# Designing a minibinder against an XdhC and CoxI family protein

The target is an XdhC and CoxI family protein from Salinicoccus alkaliphilus.

Target sequence: MGLLRGRITIKETGVILLKENLKVYEAIAEAKESGKRAAVATVIKVIGSSYRREGAKMFVDETERNIGLISGGCLESDVAEEAKAVIKSGKPFTKFYDLDEDYVWGLGLGCPGKVMVYIERVS

Starting binder: NKEEYKELLLRMLDAAFRIQDPFLFKQIMSDADERLEIIKEVDEEVYKEFKKIFDKELKRKIKEAKKNQ

Backbone model:
Amino acid sequence: MGLLRGRITIKETGVILLKENLKVYEAIAEAKESGKRAAVATVIKVIGSSYRREGAKMFVDETERNIGLISGGCLESDVAEEAKAVIKSGKPFTKFYDLDEDYVWGLGLGCPGKVMVYIERVS
Amino acid sequence: NKEEYKELLLRMLDAAFRIQDPFLFKQIMSDADERLEIIKEVDEEVYKEFKKIFDKELKRKIKEAKKNQ
């Protein structure tokens, strides 16, 4: 039961990620077609436990519309701010986030692990 | 459901050609291949059908893109 449940969960997570990335890809296309500036953040490395896998993407356009998730809520606001800077500068940016398994509440909701996020202008 | 998955595959292909970025094109094709492999493990007949539809549409879009160059 546990091994089968684990295997099914991994496949289901992969399918969900692919559906979410499709929305990001379509948003990139729309931004290019409409002349709107945009950036995409991609999770390029995960160390330890994480709710999202490498390859997860989040789209941010110049109006700060966000599509997709990279962390289930913990990092999206910070990444959106970095994406604004990337849109302005045109220079890609890599940021490392240490969400520590022992995170202390203040603010702690289950976002454990260490995540490296690559942010690049796409439109 | 089957029709939803078919729609997702064709939308991936459409997005890949609309973006016009070789790196993202490869990522989108990889994502589509992963989806087809998942279907193959569950239902080989659906996989064969979707692979045929996807490959036919891919060929069509490549031909169309070459005509516009």

All structures and effects on binding described here are computed predictions, not measurements.

## Contacts near the target's L18, K19 and L22

The first mutant combines E4Q, I28V, I38V and E41D. Binder E4 forms a salt bridge with target K19, binder I28 rests on target Y25, and I38 and E41 have no stable partner. Against the starting design, which is the running best, predicted binding is worse. V28 keeps its contact and V38 reaches target I10, but Q4 and D41 touch nothing consistently. Losing the charge pair may outweigh the added packing.

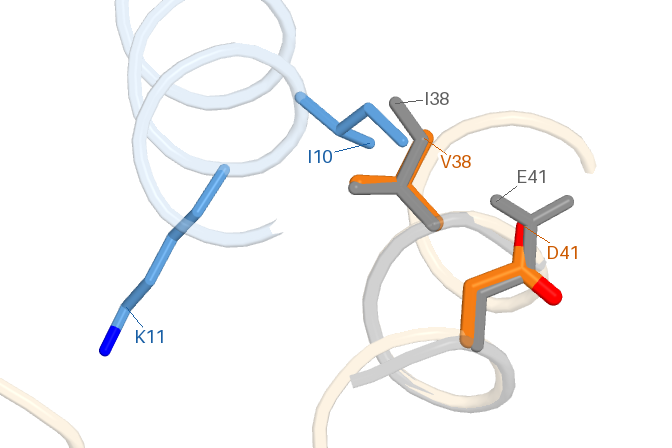
I38V and E41D near target I10 and K11, with old side chains gray, new ones orange and target residues blue. In every panel, a dashed line is a polar contact in that particular model; the text follows the consensus of the predictions, so the two can differ.

Next come L8M, R11Q, L24M and E41F. Binder L8 lies against target K19 and L22, R11 touches target L22 and pairs with target E26, and L24 meets target I28. The computed verdict is much weaker binding. No reliable pose emerges, so new contacts cannot be read, but glutamine lacks the charge to pair with E26.

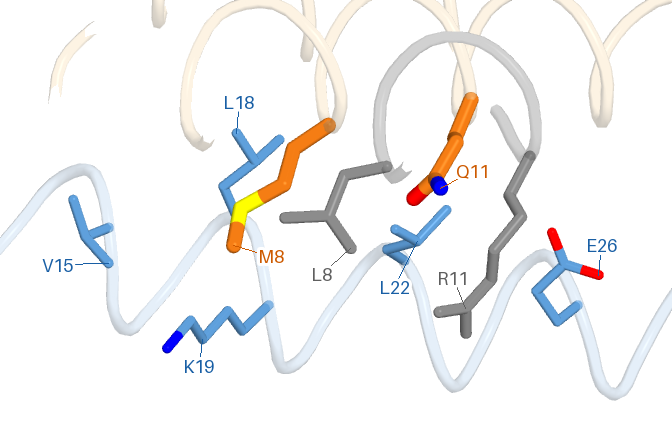
L8M and R11Q beside target K19, L22 and E26.

R11V replaces the same arginine, while E34W and I38Y alter binder positions without lasting contacts. This mutant should bind far less avidly than the running best. Its placement is uncertain. Valine gives up the salt bridge, and the aromatic rings may crowd the interface edge.

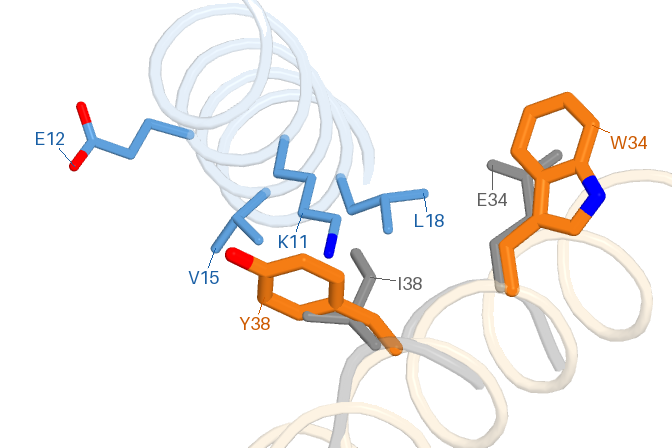
E34W and I38Y near target K11, V15 and L18, overlaid on the earlier pose.

E4K, D31N and R35Q change the binder's partner for target K19, its hydrogen bond to target Y25 and its packing on target L18, respectively. Next to the running best, the mutant is predicted to bind much worse. It finds no dependable pose, perhaps partly because K4 would put one lysine opposite another.

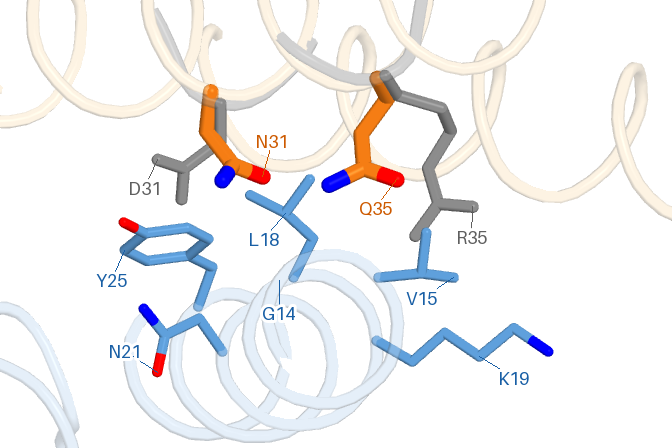
R35Q and D31N near target L18, N21 and Y25, overlaid on the earlier pose.

## The surface from target Y25 to E33

The next mutant carries I19M, L24M, Q27F and I38T. Binder I19 nestles among target Y25, I28, A29 and K32, L24 touches target I28, and Q27 hydrogen-bonds to target K57. These mutations sharply weaken predicted affinity. The pose is unresolved, but phenylalanine cannot keep the hydrogen bond, and methionine may fit less snugly than branched I19.

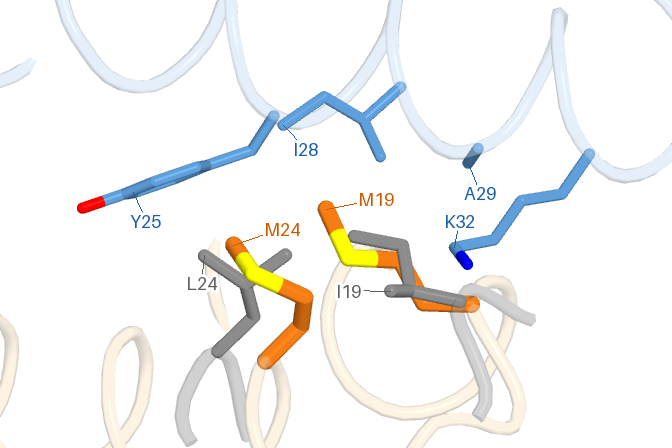
I19M and L24M beside target Y25, I28, A29 and K32.

Y5W, R11Q, R18L and L24P follow. Binder Y5 covers target V15, R11 and R18 pair with target E26 and E33, and L24 contacts target I28. In the model, this mutant binds far worse. With no trustworthy pose, the suspects are the missing arginine charges and a proline that could distort helix 2.

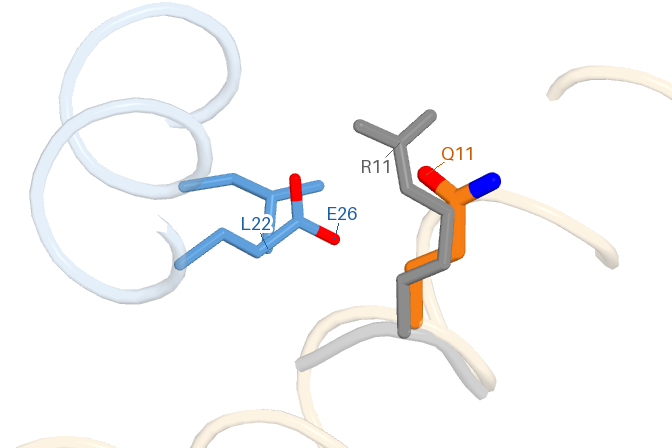
R11Q near target L22 and E26, overlaid on the earlier pose.

R11D, L24R, I28L and E41A alter the binder residues facing target E26, I28 and Y25, plus the unengaged E41. Compared with the running best, binding is predicted to be much poorer. The binder has no clear placement. D11 could repel target E26, while R24 brings charge to a nonpolar contact.

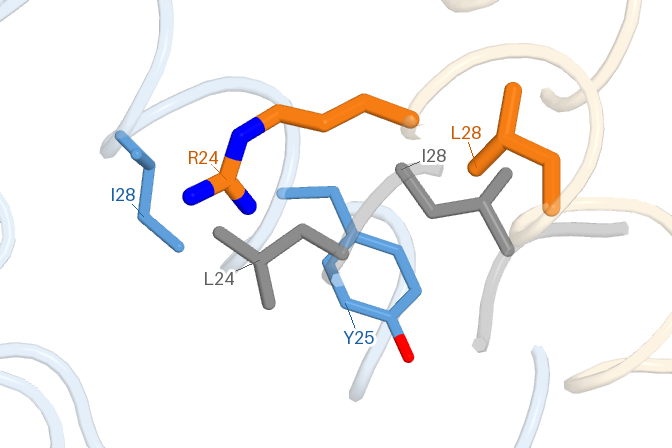
L24R and I28L near target Y25 and I28, overlaid on the earlier pose.

Another mutant joins E4R, R18D, I28A and I38V. Binder E4 pairs with target K19, R18 lies over target A29 to reach E33, and binder I28 leans on target Y25. The modelled verdict is a large loss of binding. No pose is convincing, plausibly because both salt bridges become encounters between like charges.

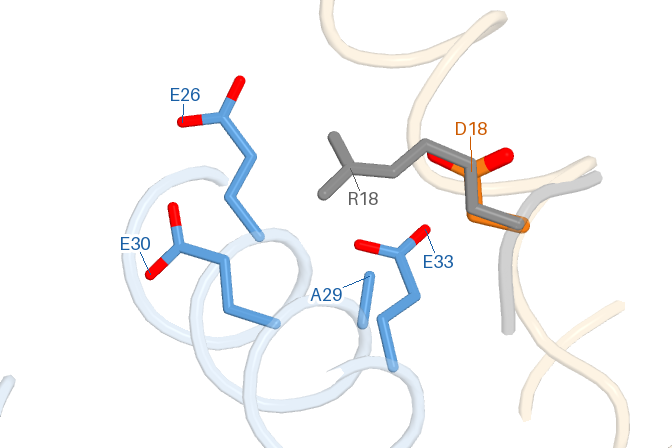
R18D near target A29 and E33, overlaid on the earlier pose.

R11H, I19W and D31L replace the binder's partner for target E26, the isoleucine between target Y25 and K32, and the aspartate bonded to target Y25. The mutant is expected to bind far less tightly than the running best. Its contacts are undetermined. Tryptophan may be too bulky here, and leucine cannot accept the tyrosine's hydrogen bond.

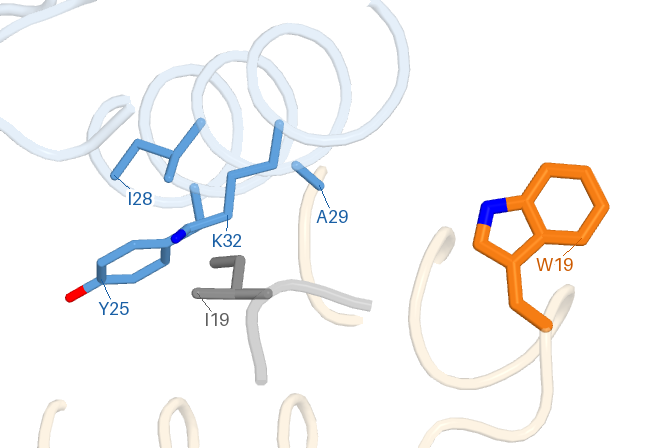
I19W among target Y25, I28, A29 and K32, overlaid on the earlier pose.

With R18K, I28D, R35M and E41D, the affected contacts are those with target A29 and E33 (R18), Y25 (binder I28) and L18 (R35). Beside the running best, this mutant binds much worse in the prediction. It lacks a credible pose. Lysine preserves the charge, but burying D28 against an aromatic ring is probably costly.

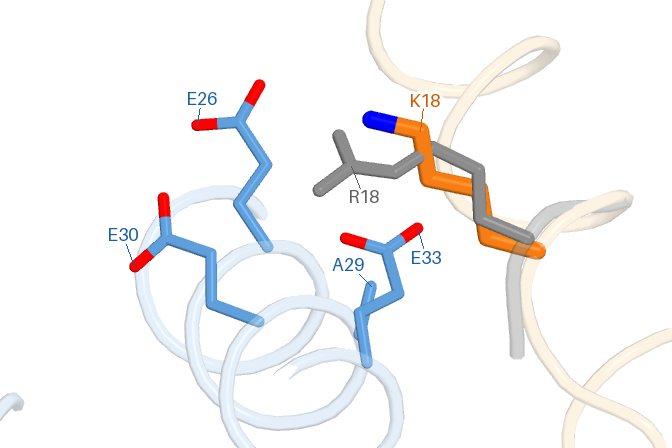
R18K near target A29 and E33, overlaid on the earlier pose.

R18K returns with I28A, E34M and E41L, again changing the binder's contacts with target E33 and Y25, along with glutamates that lack partners. The set greatly reduces computed affinity and leaves the pose in doubt. Alanine may be too short to cover Y25, or lysine may not match arginine's reach.

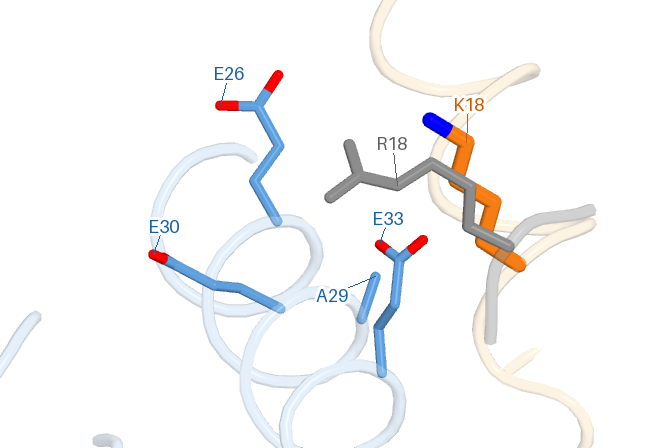
R18K beside target E26, A29, E30 and E33.

Q27W, I28L, E34F and I38L all lie in helix 2, where Q27 bonds to target K57 and binder I28 touches target Y25. The mutant is predicted to bind far worse. No firm pose is available, though W27 would trade a hydrogen-bond acceptor for a large ring.

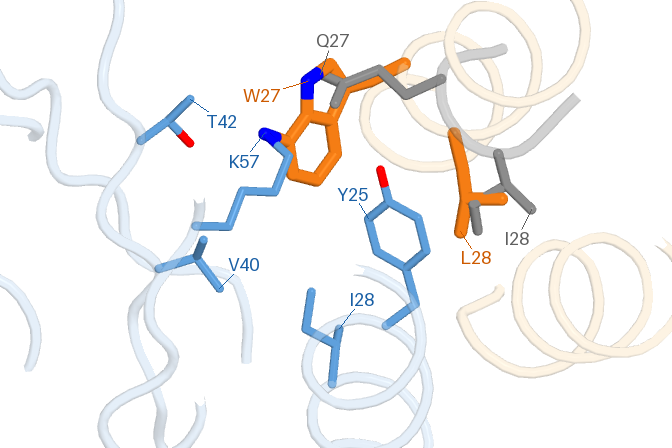
Q27W and I28L near target Y25, I28 and K57.

The next combination is E4R, L24V and E41R. Binder E4 pairs with target K19, and L24 contacts target I28. Against the running best, modelled binding is judged much worse. The pose is unreliable. Charge reversal opposite K19 is again a suspect, and valine has both less reach and less helical preference than leucine.

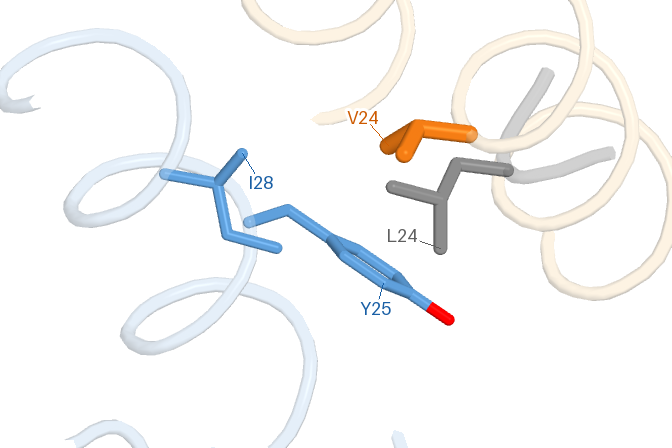
L24V beside target Y25 and I28.

I19Y, I28P and I38N change the binder isoleucines wedged beside target A29, resting on target Y25 and lying free. The predicted verdict is much worsened binding. No placement is well supported. Proline probably disrupts helix 2, and tyrosine may overfill the space at position 19.

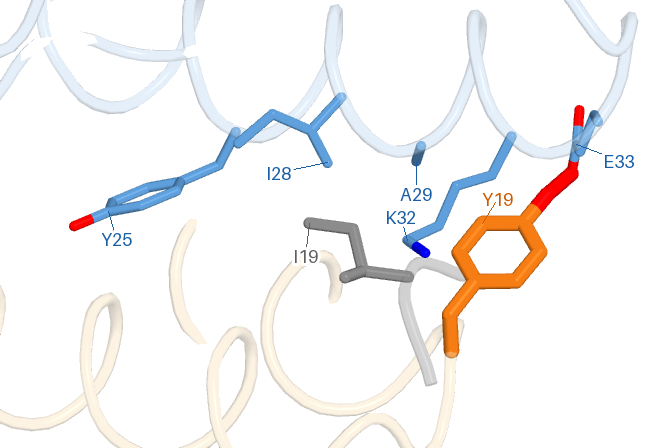
I19Y beside target Y25, I28, A29 and K32.

## Where helices 1 and 2 meet the target

L8V and R11S replace binder residues that share target L22 and also reach target K19 and E26. They come with I28L, facing target Y25, and E34P. This mutant should bind far more weakly than the running best. Its pose is indeterminate. Shorter side chains could uncover L22 and abandon E26, while proline threatens the helix.

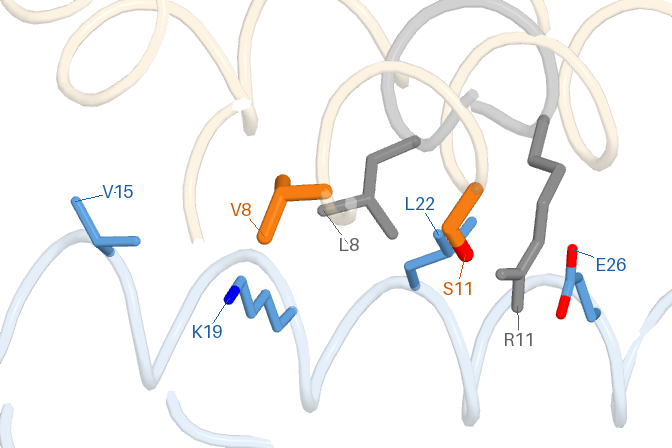
L8V and R11S near target K19, L22 and E26, overlaid on the earlier pose.

R11H, M12Q, I28V and E34G come next. Binder R11 engages target L22 and E26, M12 covers target L18 and L22, and binder I28 meets target Y25. Relative to the running best, still the starting design, the mutant is predicted to bind worse.

The binder shifts: H11 and G34 have no steady partner, Q12 only grazes target L18, and V28 stays on target Y25. Binder E4 and L8 lose their contacts, while binder D21 pairs with target K32 and F23 meets target I28. The gains apparently cannot repay the loosening of helix 1.

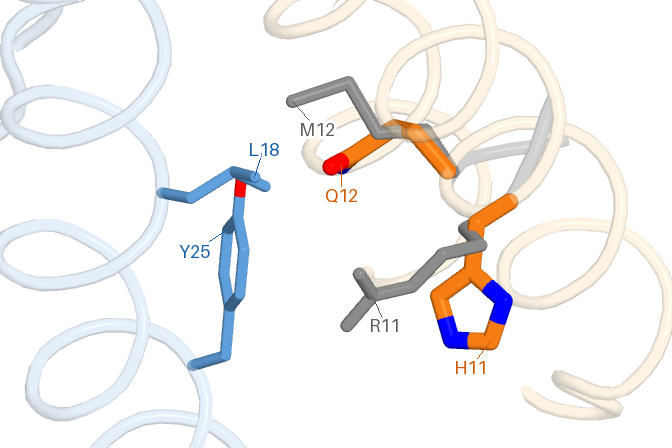
M12Q and R11H near target L18 and Y25, with the old binder overlaid on the new pose.

Q20D, F23K, L24M and I28V cluster around the start of helix 2. Binder Q20, in the loop, and F23 have no persistent contacts, while L24 touches target I28 and binder I28 touches target Y25. The mutations improve predicted affinity, and all four carry forward in the new running best.

K23 forms a salt bridge with target E120, M24 joins V28 on target Y25, and D20 remains unengaged. The added charge pair is a plausible reason, though it is not tested alone. L24M and I28V also occur in weaker mutants, so their value may depend on the accompanying mutations.

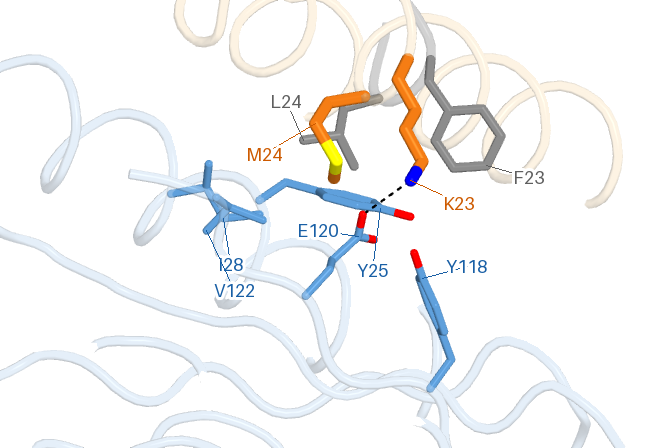
L24M and F23K near target Y25, I28 and E120.

L8M, R35H and Y47Q are added to that design. Binder L8 now lies against target L18, K19 and L22, R35 rests on target L18, and Y47 in helix 3 has no stable partner. The mutant is predicted to bind better and becomes the running best.

M8 and H35 keep their predecessors' partners, and Q47 gains none. Binder D31 and E34 now pack against target L18, and I38 against target G14, while M12 loses target L18 and Y25. The smaller histidine may let helix 2 settle closer, but no mutation can be credited individually.

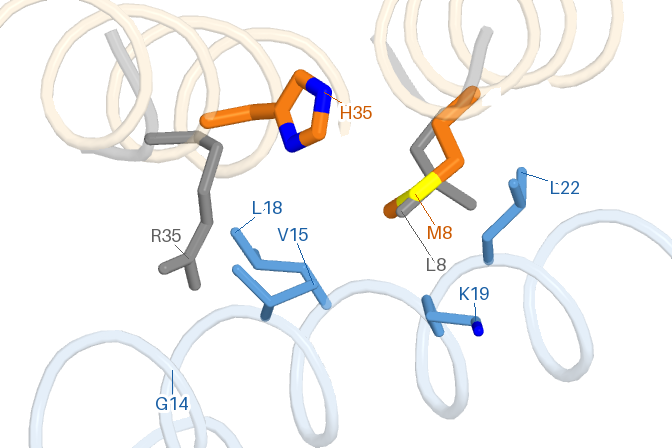
L8M and R35H near target L18, K19 and L22.

## The complete interface

The best design carries L8M, Q20D, F23K, L24M, I28V, R35H and Y47Q. It is predicted to bind far better than the starting binder, with a confidently modelled interface.

Final binder: NKEEYKEMLLRMLDAAFRIDDPKMFKQVMSDADEHLEIIKEVDEEVQKEFKKIFDKELKRKIKEAKKNQ

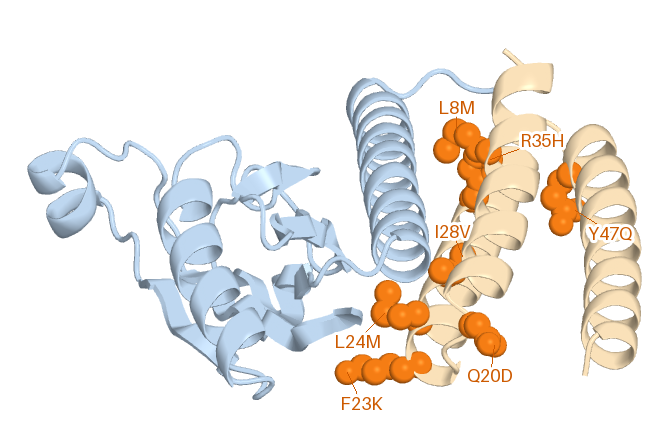
The final complex, with the target pale blue, the binder pale orange and mutated side chains as orange spheres.

The predictions favor close packing along the target's helical face. Binder Y5 and I38 cover target V15, flexible M8 and M12 cover target L22, and M8 and H35 meet target L18. Around target Y25, the preferred side chains are small to medium and nonpolar: binder A15, I19, M24 and V28.

Around this core, the predictions favor complementary polar groups. Acidic binder E4 and E34 pair with target K19 and R53, while basic R11, R18 and K23 pair with target E26, E33 and E120. Binder Q27 hydrogen-bonds to target K57, and D31 to target N21 and Y25.

Because mutations come in groups, individual causes remain inferences. The predictions nevertheless argue against removing or reversing the charges at binder positions 4, 11 and 18, placing aromatic rings at 19 or 27, burying charge at 24 or 28, and putting proline in helix 2.